Researcher: This site on ribonuclease VapC from Polyangiaceae mixes greasy side chains with charged ones, so a binder has to cover nonpolar surface without stranding polar groups away from water. How does an 87-residue minibinder cope?

Target sequence: MVRPSRGGFMQIVLDSSVAIASMKPREPGHADALGFLERARAAVAAGAARVLAPPELWLEVYVAEQRLAASRRAAPAAASPLGGLAIELVAPVDAGAITEFLDQLTRRMRGRRPFANATDLVYLWAARRADATVVTLDEGLLKYHGVVCDVTRPQHVRLESG

Starting binder: NDERLAFLFQALFGQFVAYYMQGKNDDKEVKKIFQEMLKLVVKLGKSSDKEIKQTTADAVKFLIHILPKSSKYAKKFKEVYDKVFKN

Modelled complex:
């Protein structure tokens, strides 16, 4: 269980896997994703949480929506998975920030870094910068828990709703 | 290598999107970021790594999608996308 930060307030970096799972009724993590997003919307509205993301969140959701539209010949479902979260953008001020982060991550993994996926690492960078927890259904990203930030499953996050 | 260029592209992508969302599209820094992104799109479009190529193509499509159709950036991204990924 990932506990709230100081004062019960929690900062969350939302990984696209959660948003995407919420759009796919037959996806194994669908119910957990939906339940988490509902709790997150309530917590944001109550001032008990902030949701943050790198721009890659919107890119990955866009790609997932395009694939769903192509497979069903119709537009994705009405409500955006990201609506009501008041998501705050976290972006690098220069490219050096990412390079320095990669070096830090490599040192902390003691050379055991399992992935070279730039998109996954950007979520870790965003969470480290914002002192936030990454919430994800991606098994690869979960392996980074405790390296530079907490990384946890949506069903294991406890949020103050008021 | 292509992995390092992909990380550089992701950083520039993030900066560009952030400036756009803040309404700073005519800032000198935005123009610089844009030019570097175009160079990287060409390089990454030639990558033997299929995932890097696809991620780059998807990112350019996304940029075209979020920018106004009249945007000089959107027009140029579309031109480069067609040249690099559709040929």
């Amino acid at each position: 269980m990932v506990r709230p930060s100081r004062g019960g307030f929690m900062q969350i970096v939302l990984d696209s896997s959660v948003a995407i799972a919420s759009m796919k009724p037959r996806e194994p993590g669908h119910a957990d994703a939906l339940g988490f997003l509902e709790r997150a919307r309530a917590a944001v509205a109550a001032g008990a949480a902030r949701v943050l993301a790198p721009p890659e969140l919107w890119l990955e959701v866009y790609v997932a929506e395009q694939r769903l539209a192509a497979s069903r010949r119709a537009a994705p479902a009405a409500a955006s998975p990201l609506g009501g979260l008041a998501i705050e953008l976290v972006a690098p001020v220069d490219a050096g920030a990412i390079t320095e982060f990669l070096d830090q991550l490599t040192r902390r993994m003691r050379g055991r870094r399992p992935f070279a996926n730039a998109t996954d690492l950007v979520y870790l960078w965003a969470a480290r910068r914002a002192d936030a927890t990454v919430v994800t259904l991606d098994e690869g990203l979960l392996k980074y828990h405790g390296v530079v930030c907490d990384v946890t499953r949506p069903q294991h996050v406890r949020l103050e709703s008021g | 290598n292509d992995e390092r260029l992909a990380f550089l592209f992701q950083a520039l992508f993030g900066q560009f999107v952030a400036y756009y969302m803040q309404g700073k599209n005519d800032d000198k820094e935005v123009k610089k970021i844009f030019q570097e992104m175009l160079k990287l799109v060409v390089k990454l479009g030639k990558s033997s790594d299929k995932e890097i190529k696809q991620t780059t193509a998807d990112a350019v499509k996304f940029l075209i999608h979020i920018l106004p159709k009249s945007s000089k950036y959107a027009k140029k991204f579309k031109e480069v996308y067609d040249k690099v990924f559709k040929n």

Modeller: Its helices 1 and 3 lie against the target's helices and loops. Every structure and binding outcome here is a computational prediction, not a measurement. Each candidate is compared with the parent sequence, the best design so far.

Researcher: Binder Gly14, in helix 1, grazes target Pro55, Ala91 and Pro92. True or false: G14Q binds less tightly than the parent sequence?

Modeller: True, as predicted binding falls. Gln14 meets target Pro55 and hydrogen-bonds to Glu56, and contacts appear elsewhere, so the contacts alone don't explain the loss.

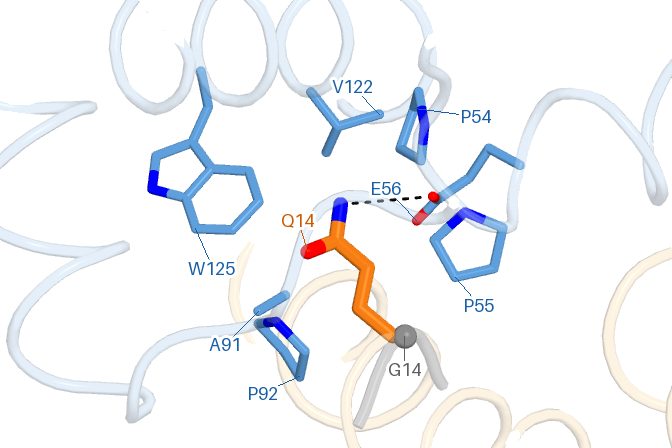
G14Q near target Pro55, Glu56 and Pro92, with the old residue gray, the new orange and the target blue. Only one of the repeated predictions is pictured each time, with dashes for its possible hydrogen bonds; the discussion ignores those that don't recur across predictions.

Researcher: Binder Glu3 forms a salt bridge with target Arg113, while binder Gln15 hydrogen-bonds to the backbone of target Val93. Does E3D+Q15L weaken or strengthen binding?

Modeller: It weakens predicted binding. Both polar links vanish, probably because aspartate is too short and leucine's side chain cannot hydrogen-bond. Either loss could be responsible.

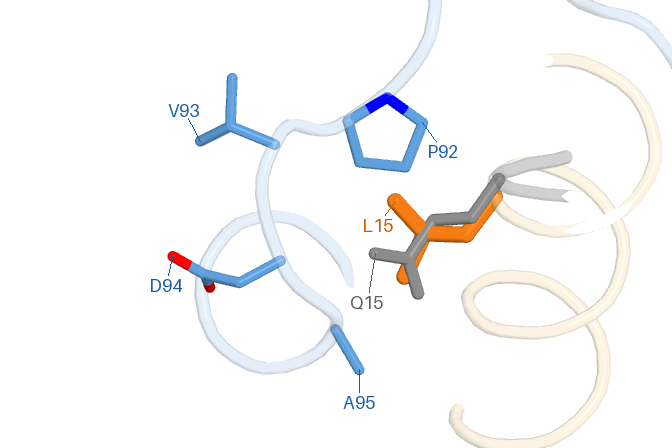
Q15L beside target Pro92, Val93 and Asp94.

Researcher: Binder Ala11 rests against target Ala95 and Ile98. How does binding shift, if at all, with A11V?

Modeller: It shifts downward in the prediction. Val11 touches target Pro92 and Ile98, while binder Gln15 loses its packing against target Val93. The branched side chain may crowd that loop.

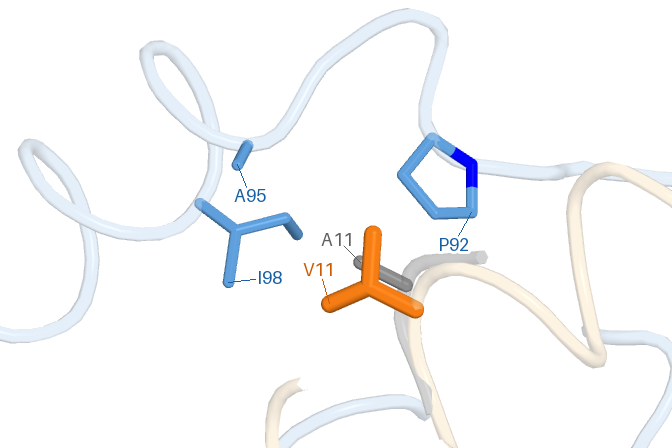
A11V among target Pro92, Ala95 and Ile98.

Researcher: Binder Arg4 has no lasting contact, and Gln10 leans on target Glu56. Will the target be bound less tightly after R4F+Q10H?

Modeller: No, it is predicted to be bound more tightly, and this becomes the parent sequence. Phe4 covers target Thr99 and Leu102, while His10 hydrogen-bonds to target Glu56. Nonpolar burial, the polar pairing or both could help.

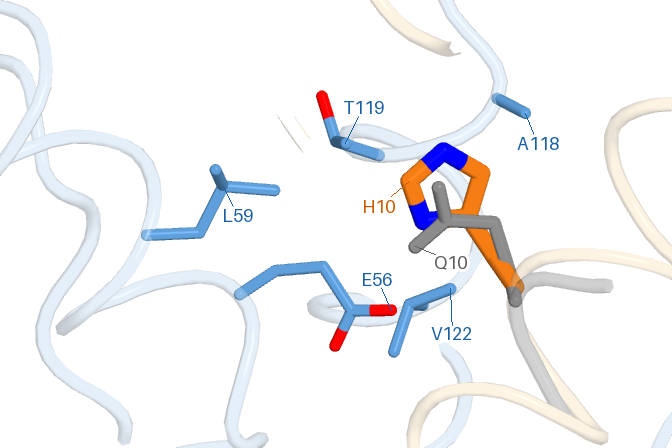
Q10H near target Glu56, Leu59 and Ala118.

Researcher: In helix 3, binder Ala59 just brushes target Leu59. Is A59W expected to keep, gain or lose binding?

Modeller: It is expected to lose a great deal. No reliable bound arrangement emerges, perhaps because tryptophan cannot fit where a methyl group sits.

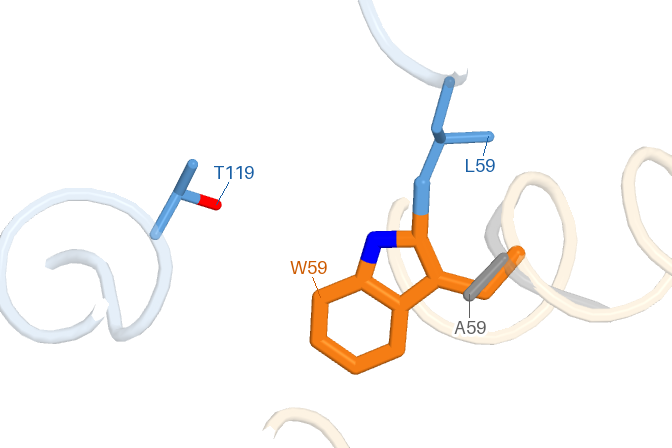
A59W beside target Leu59 and Thr119.

Researcher: Binder Ala11 now touches target Ile98, and binder Leu12 has no steady partner. Should A11L+L12M bind worse than the parent sequence?

Modeller: Yes, it is modelled as worse. Leu11 reaches target Ile98 and Trp125, Met12 stays unengaged, and the hydrogen bond to target Val93 disappears. Bulk at position 11 may again disturb the loop, though the edits aren't separated.

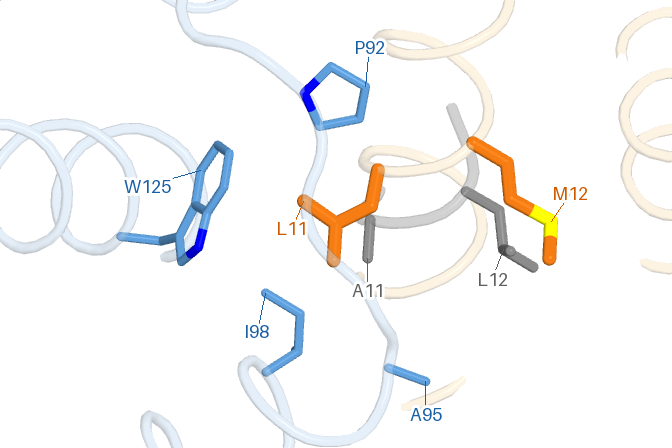
A11L+L12M near target Pro92, Ile98 and Trp125.

Researcher: Binder Phe13 lies across target Pro55, Glu56 and Leu59, and Glu51, in binder helix 3, skims target Asn117. True or false: F13N+E51I binds less tightly?

Modeller: True, by a large predicted margin, and the binder cannot be placed with confidence. Trading a broad ring for a small amide plausibly removes important packing, but E51I may contribute.

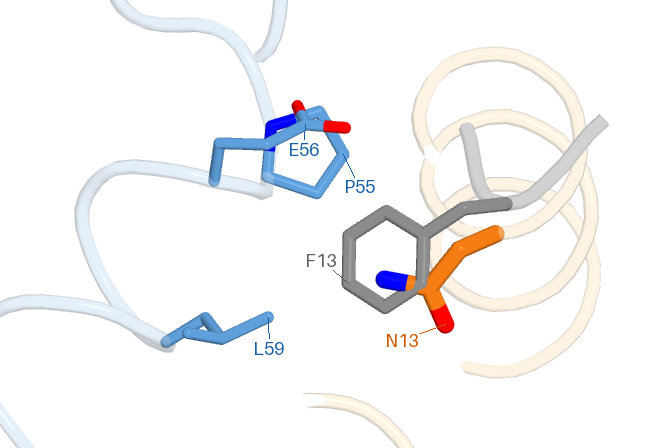
F13N against target Pro55, Glu56 and Leu59.

Researcher: With Phe4 and His10 in the binder, and its Ala11 against target Ile98, does A11V weaken or strengthen binding?

Modeller: It weakens computed binding here too. Val11 adds contact with target Pro92, and binder Gln15 switches its hydrogen bond from the backbone of target Val93 to that of Pro92. That suggests little spare room.

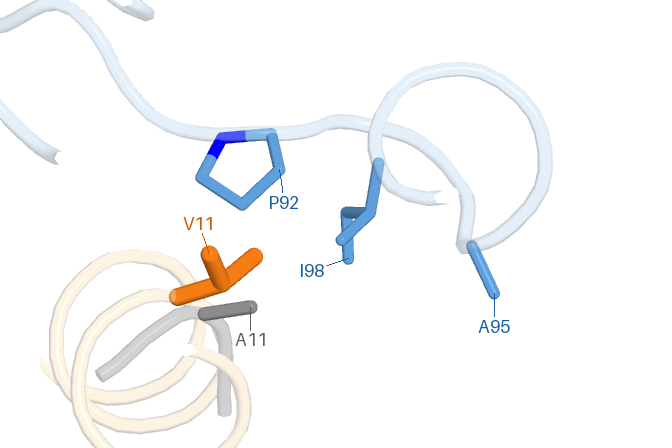
A11V beside target Pro92, Ala95 and Ile98.

Researcher: Binder Phe13 covers target Pro55, Glu56 and Leu59; binder Ile52 has no regular contact; binder Ala59 grazes target Leu59. How does binding shift with F13H+I52M+A59W?

Modeller: Sharply downward in the prediction, leaving no trustworthy pose. A59W does that alone, so this says little about the other edits.

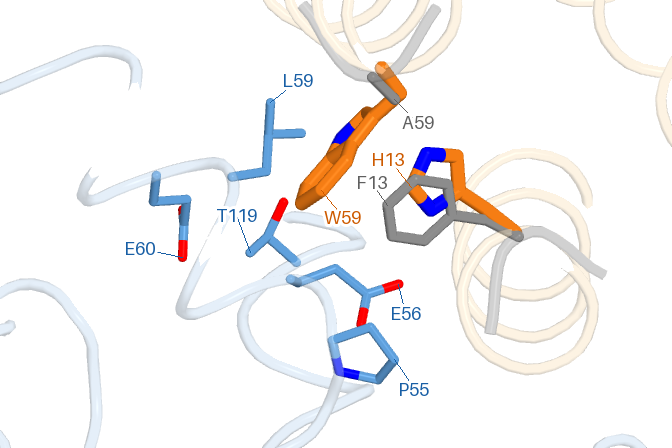
F13H and A59W near target Pro55, Glu56 and Leu59.

Researcher: Binder Phe7 nestles among target Ile98, Leu102, Leu121 and Val122, and His65, in binder helix 3, meets target Tyr62. Will the target be bound less tightly after F7W+H65F?

Modeller: Yes, far less tightly, as modelled. Phe65 keeps target Tyr62, Trp7 swaps target Val122 for Ala118, and binder Phe4 loses target Leu102. Tryptophan may be oversized for this hydrophobic patch, although neither edit is isolated.

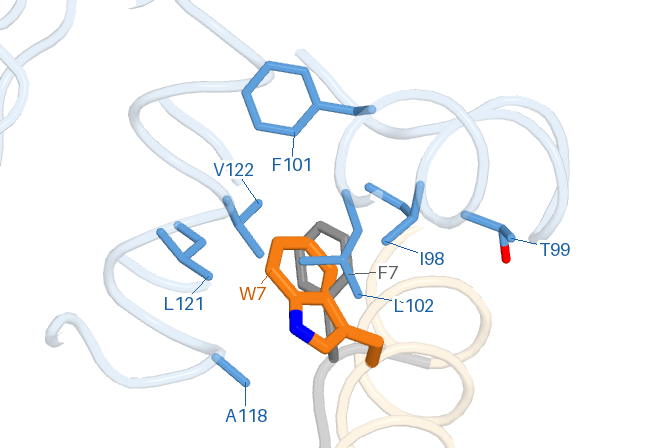
F7W among target Ile98, Leu102, Ala118 and Leu121.

Researcher: Binder His10 hydrogen-bonds to target Glu56. In binder helix 3, Thr55 brushes target Thr119, and Phe62 sits against target Trp58, Leu59 and Tyr62. Should H10R+T55L+F62V keep, gain or lose binding?

Modeller: A heavy loss is expected, with no dependable complex to inspect. Removing the histidine's bond or the phenylalanine's ring could explain it, but blame can't be assigned.

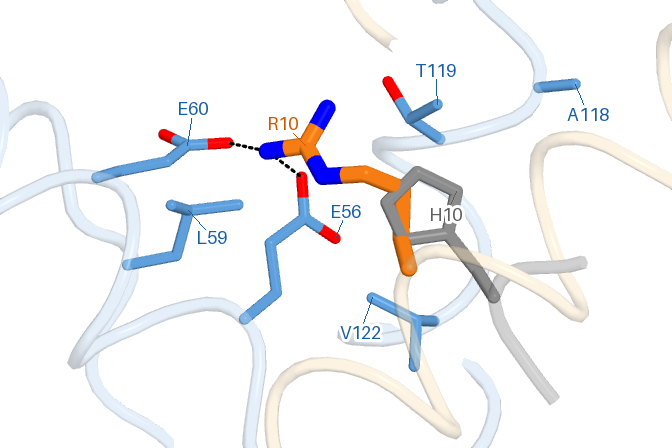
H10R near target Glu56, Leu59 and Glu60.

Researcher: Binder Ala6 scarcely reaches target Ala118, Phe7 occupies the patch around target Ile98, and His65 meets target Tyr62. Should A6H+F7L+H65F bind worse?

Modeller: No, it is predicted to bind better and becomes the parent sequence. His6 rests on target Ala118, and Leu7 fits among target Ile98, Leu102, Ala118 and Leu121. Binder Ala59 settles onto target Leu59, though binder Phe4 loses target Leu102. Phe65, still on target Tyr62, also occurs in the Trp7 candidate, so positions 6 and 7 separate those outcomes, perhaps through a closer fit of helix 1.

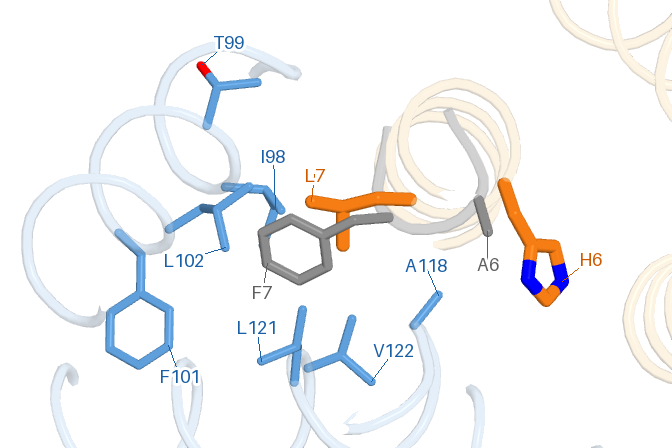
A6H and F7L near target Ile98, Leu102 and Ala118.

Researcher: Binder Phe62 contacts target Trp58, Leu59 and Tyr62. True or false: F62I binds less tightly?

Modeller: True, predicted binding drops steeply, and the binder's placement becomes uncertain. Isoleucine is also greasy, so this aromatic corner probably needs the ring's shape and reach.

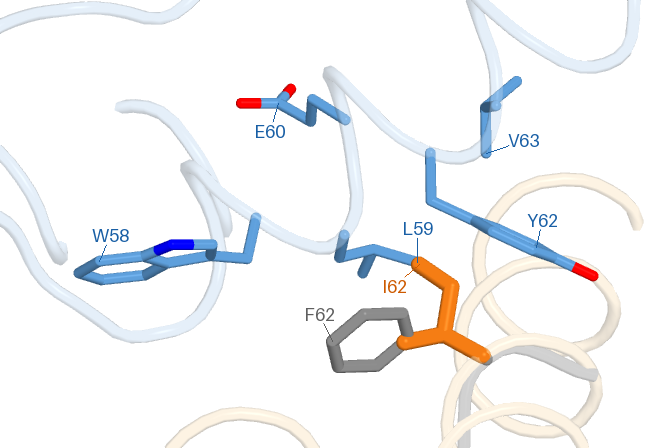
F62I, laid onto the earlier design's pose, beside target Trp58, Leu59 and Tyr62.

Researcher: Binder Leu8 only skims target Ala95. Does L8T weaken or strengthen binding?

Modeller: It strengthens modelled binding and is carried forward. Thr8 merely grazes target Ala95 and Thr99, but its neighbours adjust: Leu7 gains target Thr99, Leu12 gains target Ala95, and Ala11 trades target Ile98 for Pro92. A smaller, more polar edge residue may let the helix seat better.

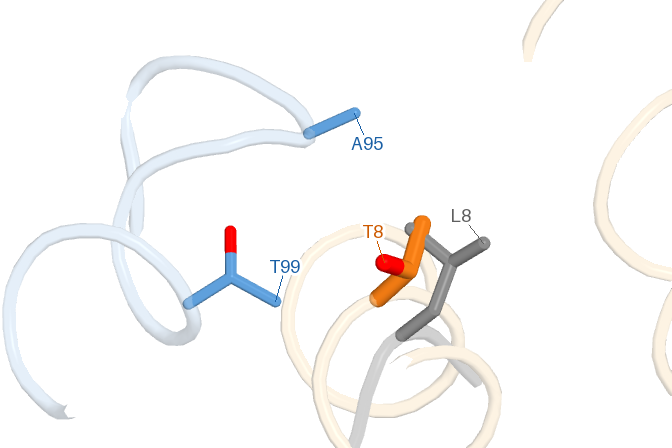
L8T beside target Ala95 and Thr99.

Researcher: Binder Glu3 pairs with target Arg113, and binder Phe65 with target Tyr62. How does binding shift with E3R+F65L?

Modeller: Far downward, by prediction. Leu65 still touches target Tyr62, but the salt bridge is gone, and binder Leu7 loses target Thr99. Repulsion between arginines and loss of the aromatic ring are both plausible causes.

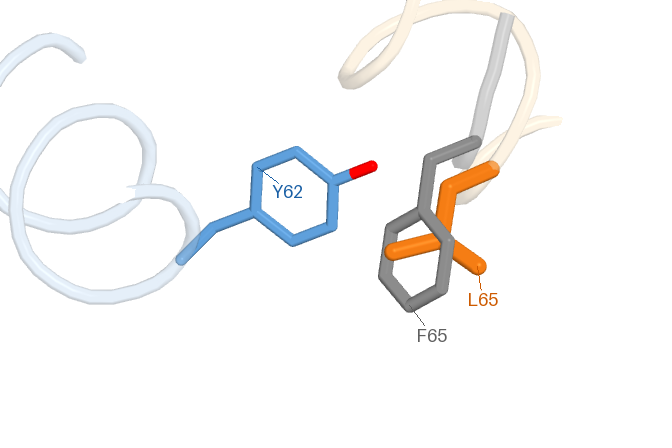
F65L beside target Tyr62.

Researcher: Binder His10 bonds to target Glu56 and touches Ala118, while binder Leu12 rests on target Ala95. Will the target be bound less tightly after H10A+L12V?

Modeller: Yes, the computed loss is large. Ala10 hardly reaches target Glu56 and Val122, and binder Val12 has no stable contact. Both shorter side chains probably leave gaps, and the hydrogen bond is lost.

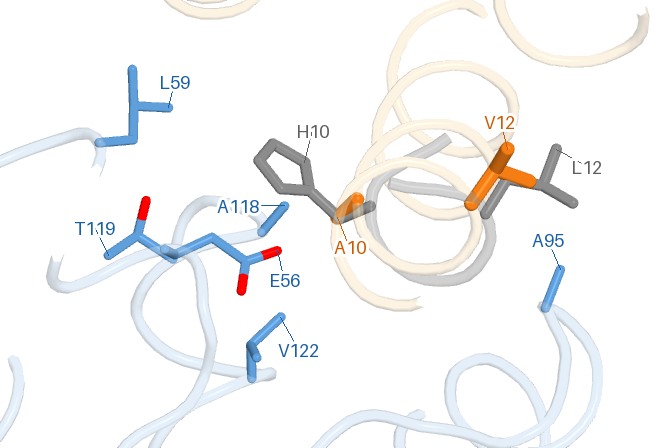
H10A+L12V near target Glu56, Ala95 and Ala118.

Researcher: Binder Leu7 fills the patch around target Ile98, binder Glu51 is now free, and binder Phe65 meets target Tyr62. Should L7Y+E51M+F65M keep, gain or lose binding?

Modeller: It is expected to lose a lot. Met51 reaches target Asn117 and Met65 keeps target Tyr62, but Tyr7 loses target Ile98 and Thr99. A bulky ring with a hydroxyl may suit that patch poorly, though the methionines could share the blame.

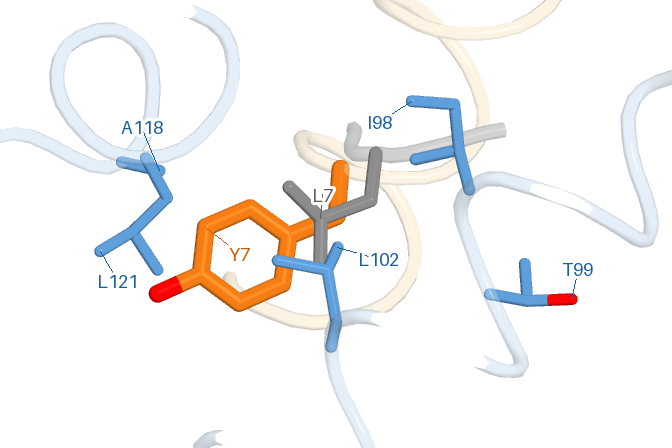
L7Y among target Ile98, Thr99, Leu102 and Leu121.

Researcher: Which design comes out best overall?

Modeller: The one carrying R4F+A6H+F7L+L8T+Q10H+H65F. It is predicted to bind far better than the start, with a confidently modelled interface.

Final sequence: NDEFLHLTFHALFGQFVAYYMQGKNDDKEVKKIFQEMLKLVVKLGKSSDKEIKQTTADAVKFLIFILPKSSKYAKKFKEVYDKVFKN

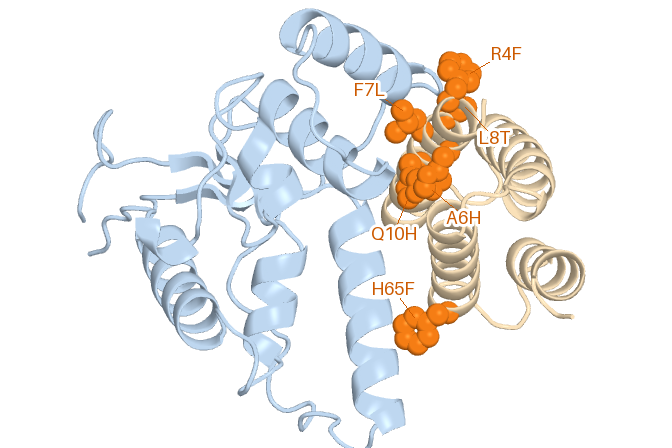
The final complex, with the target pale blue, the binder pale orange and side chains that differ from the start as orange spheres.

Researcher: What does this target want from a binder?

Modeller: On binder helix 1, the predictions favor moderate hydrophobic bulk, as in Leu7, against target Ile98, Leu102 and Leu121, with Phe13 over target Pro55 and Leu59. They favor polar partners with enough reach: Glu3 for target Arg113, His10 for target Glu56, and Gln15 for the backbone of target Val93. On helix 3, they favor aromatic Phe62 against target Trp58 and Tyr62. Binder Thr8 helps by itself, whereas Phe4, His6, Leu7, His10 and Phe65 arrive only in combinations.

The predictions argue against enlarging binder Ala11, Gly14 or Ala59 and against removing the ring at position 62. Less certainly, they disfavor tryptophan or tyrosine at position 7 and breaking the polar pairs. Fit appears to matter more than simply adding contacts.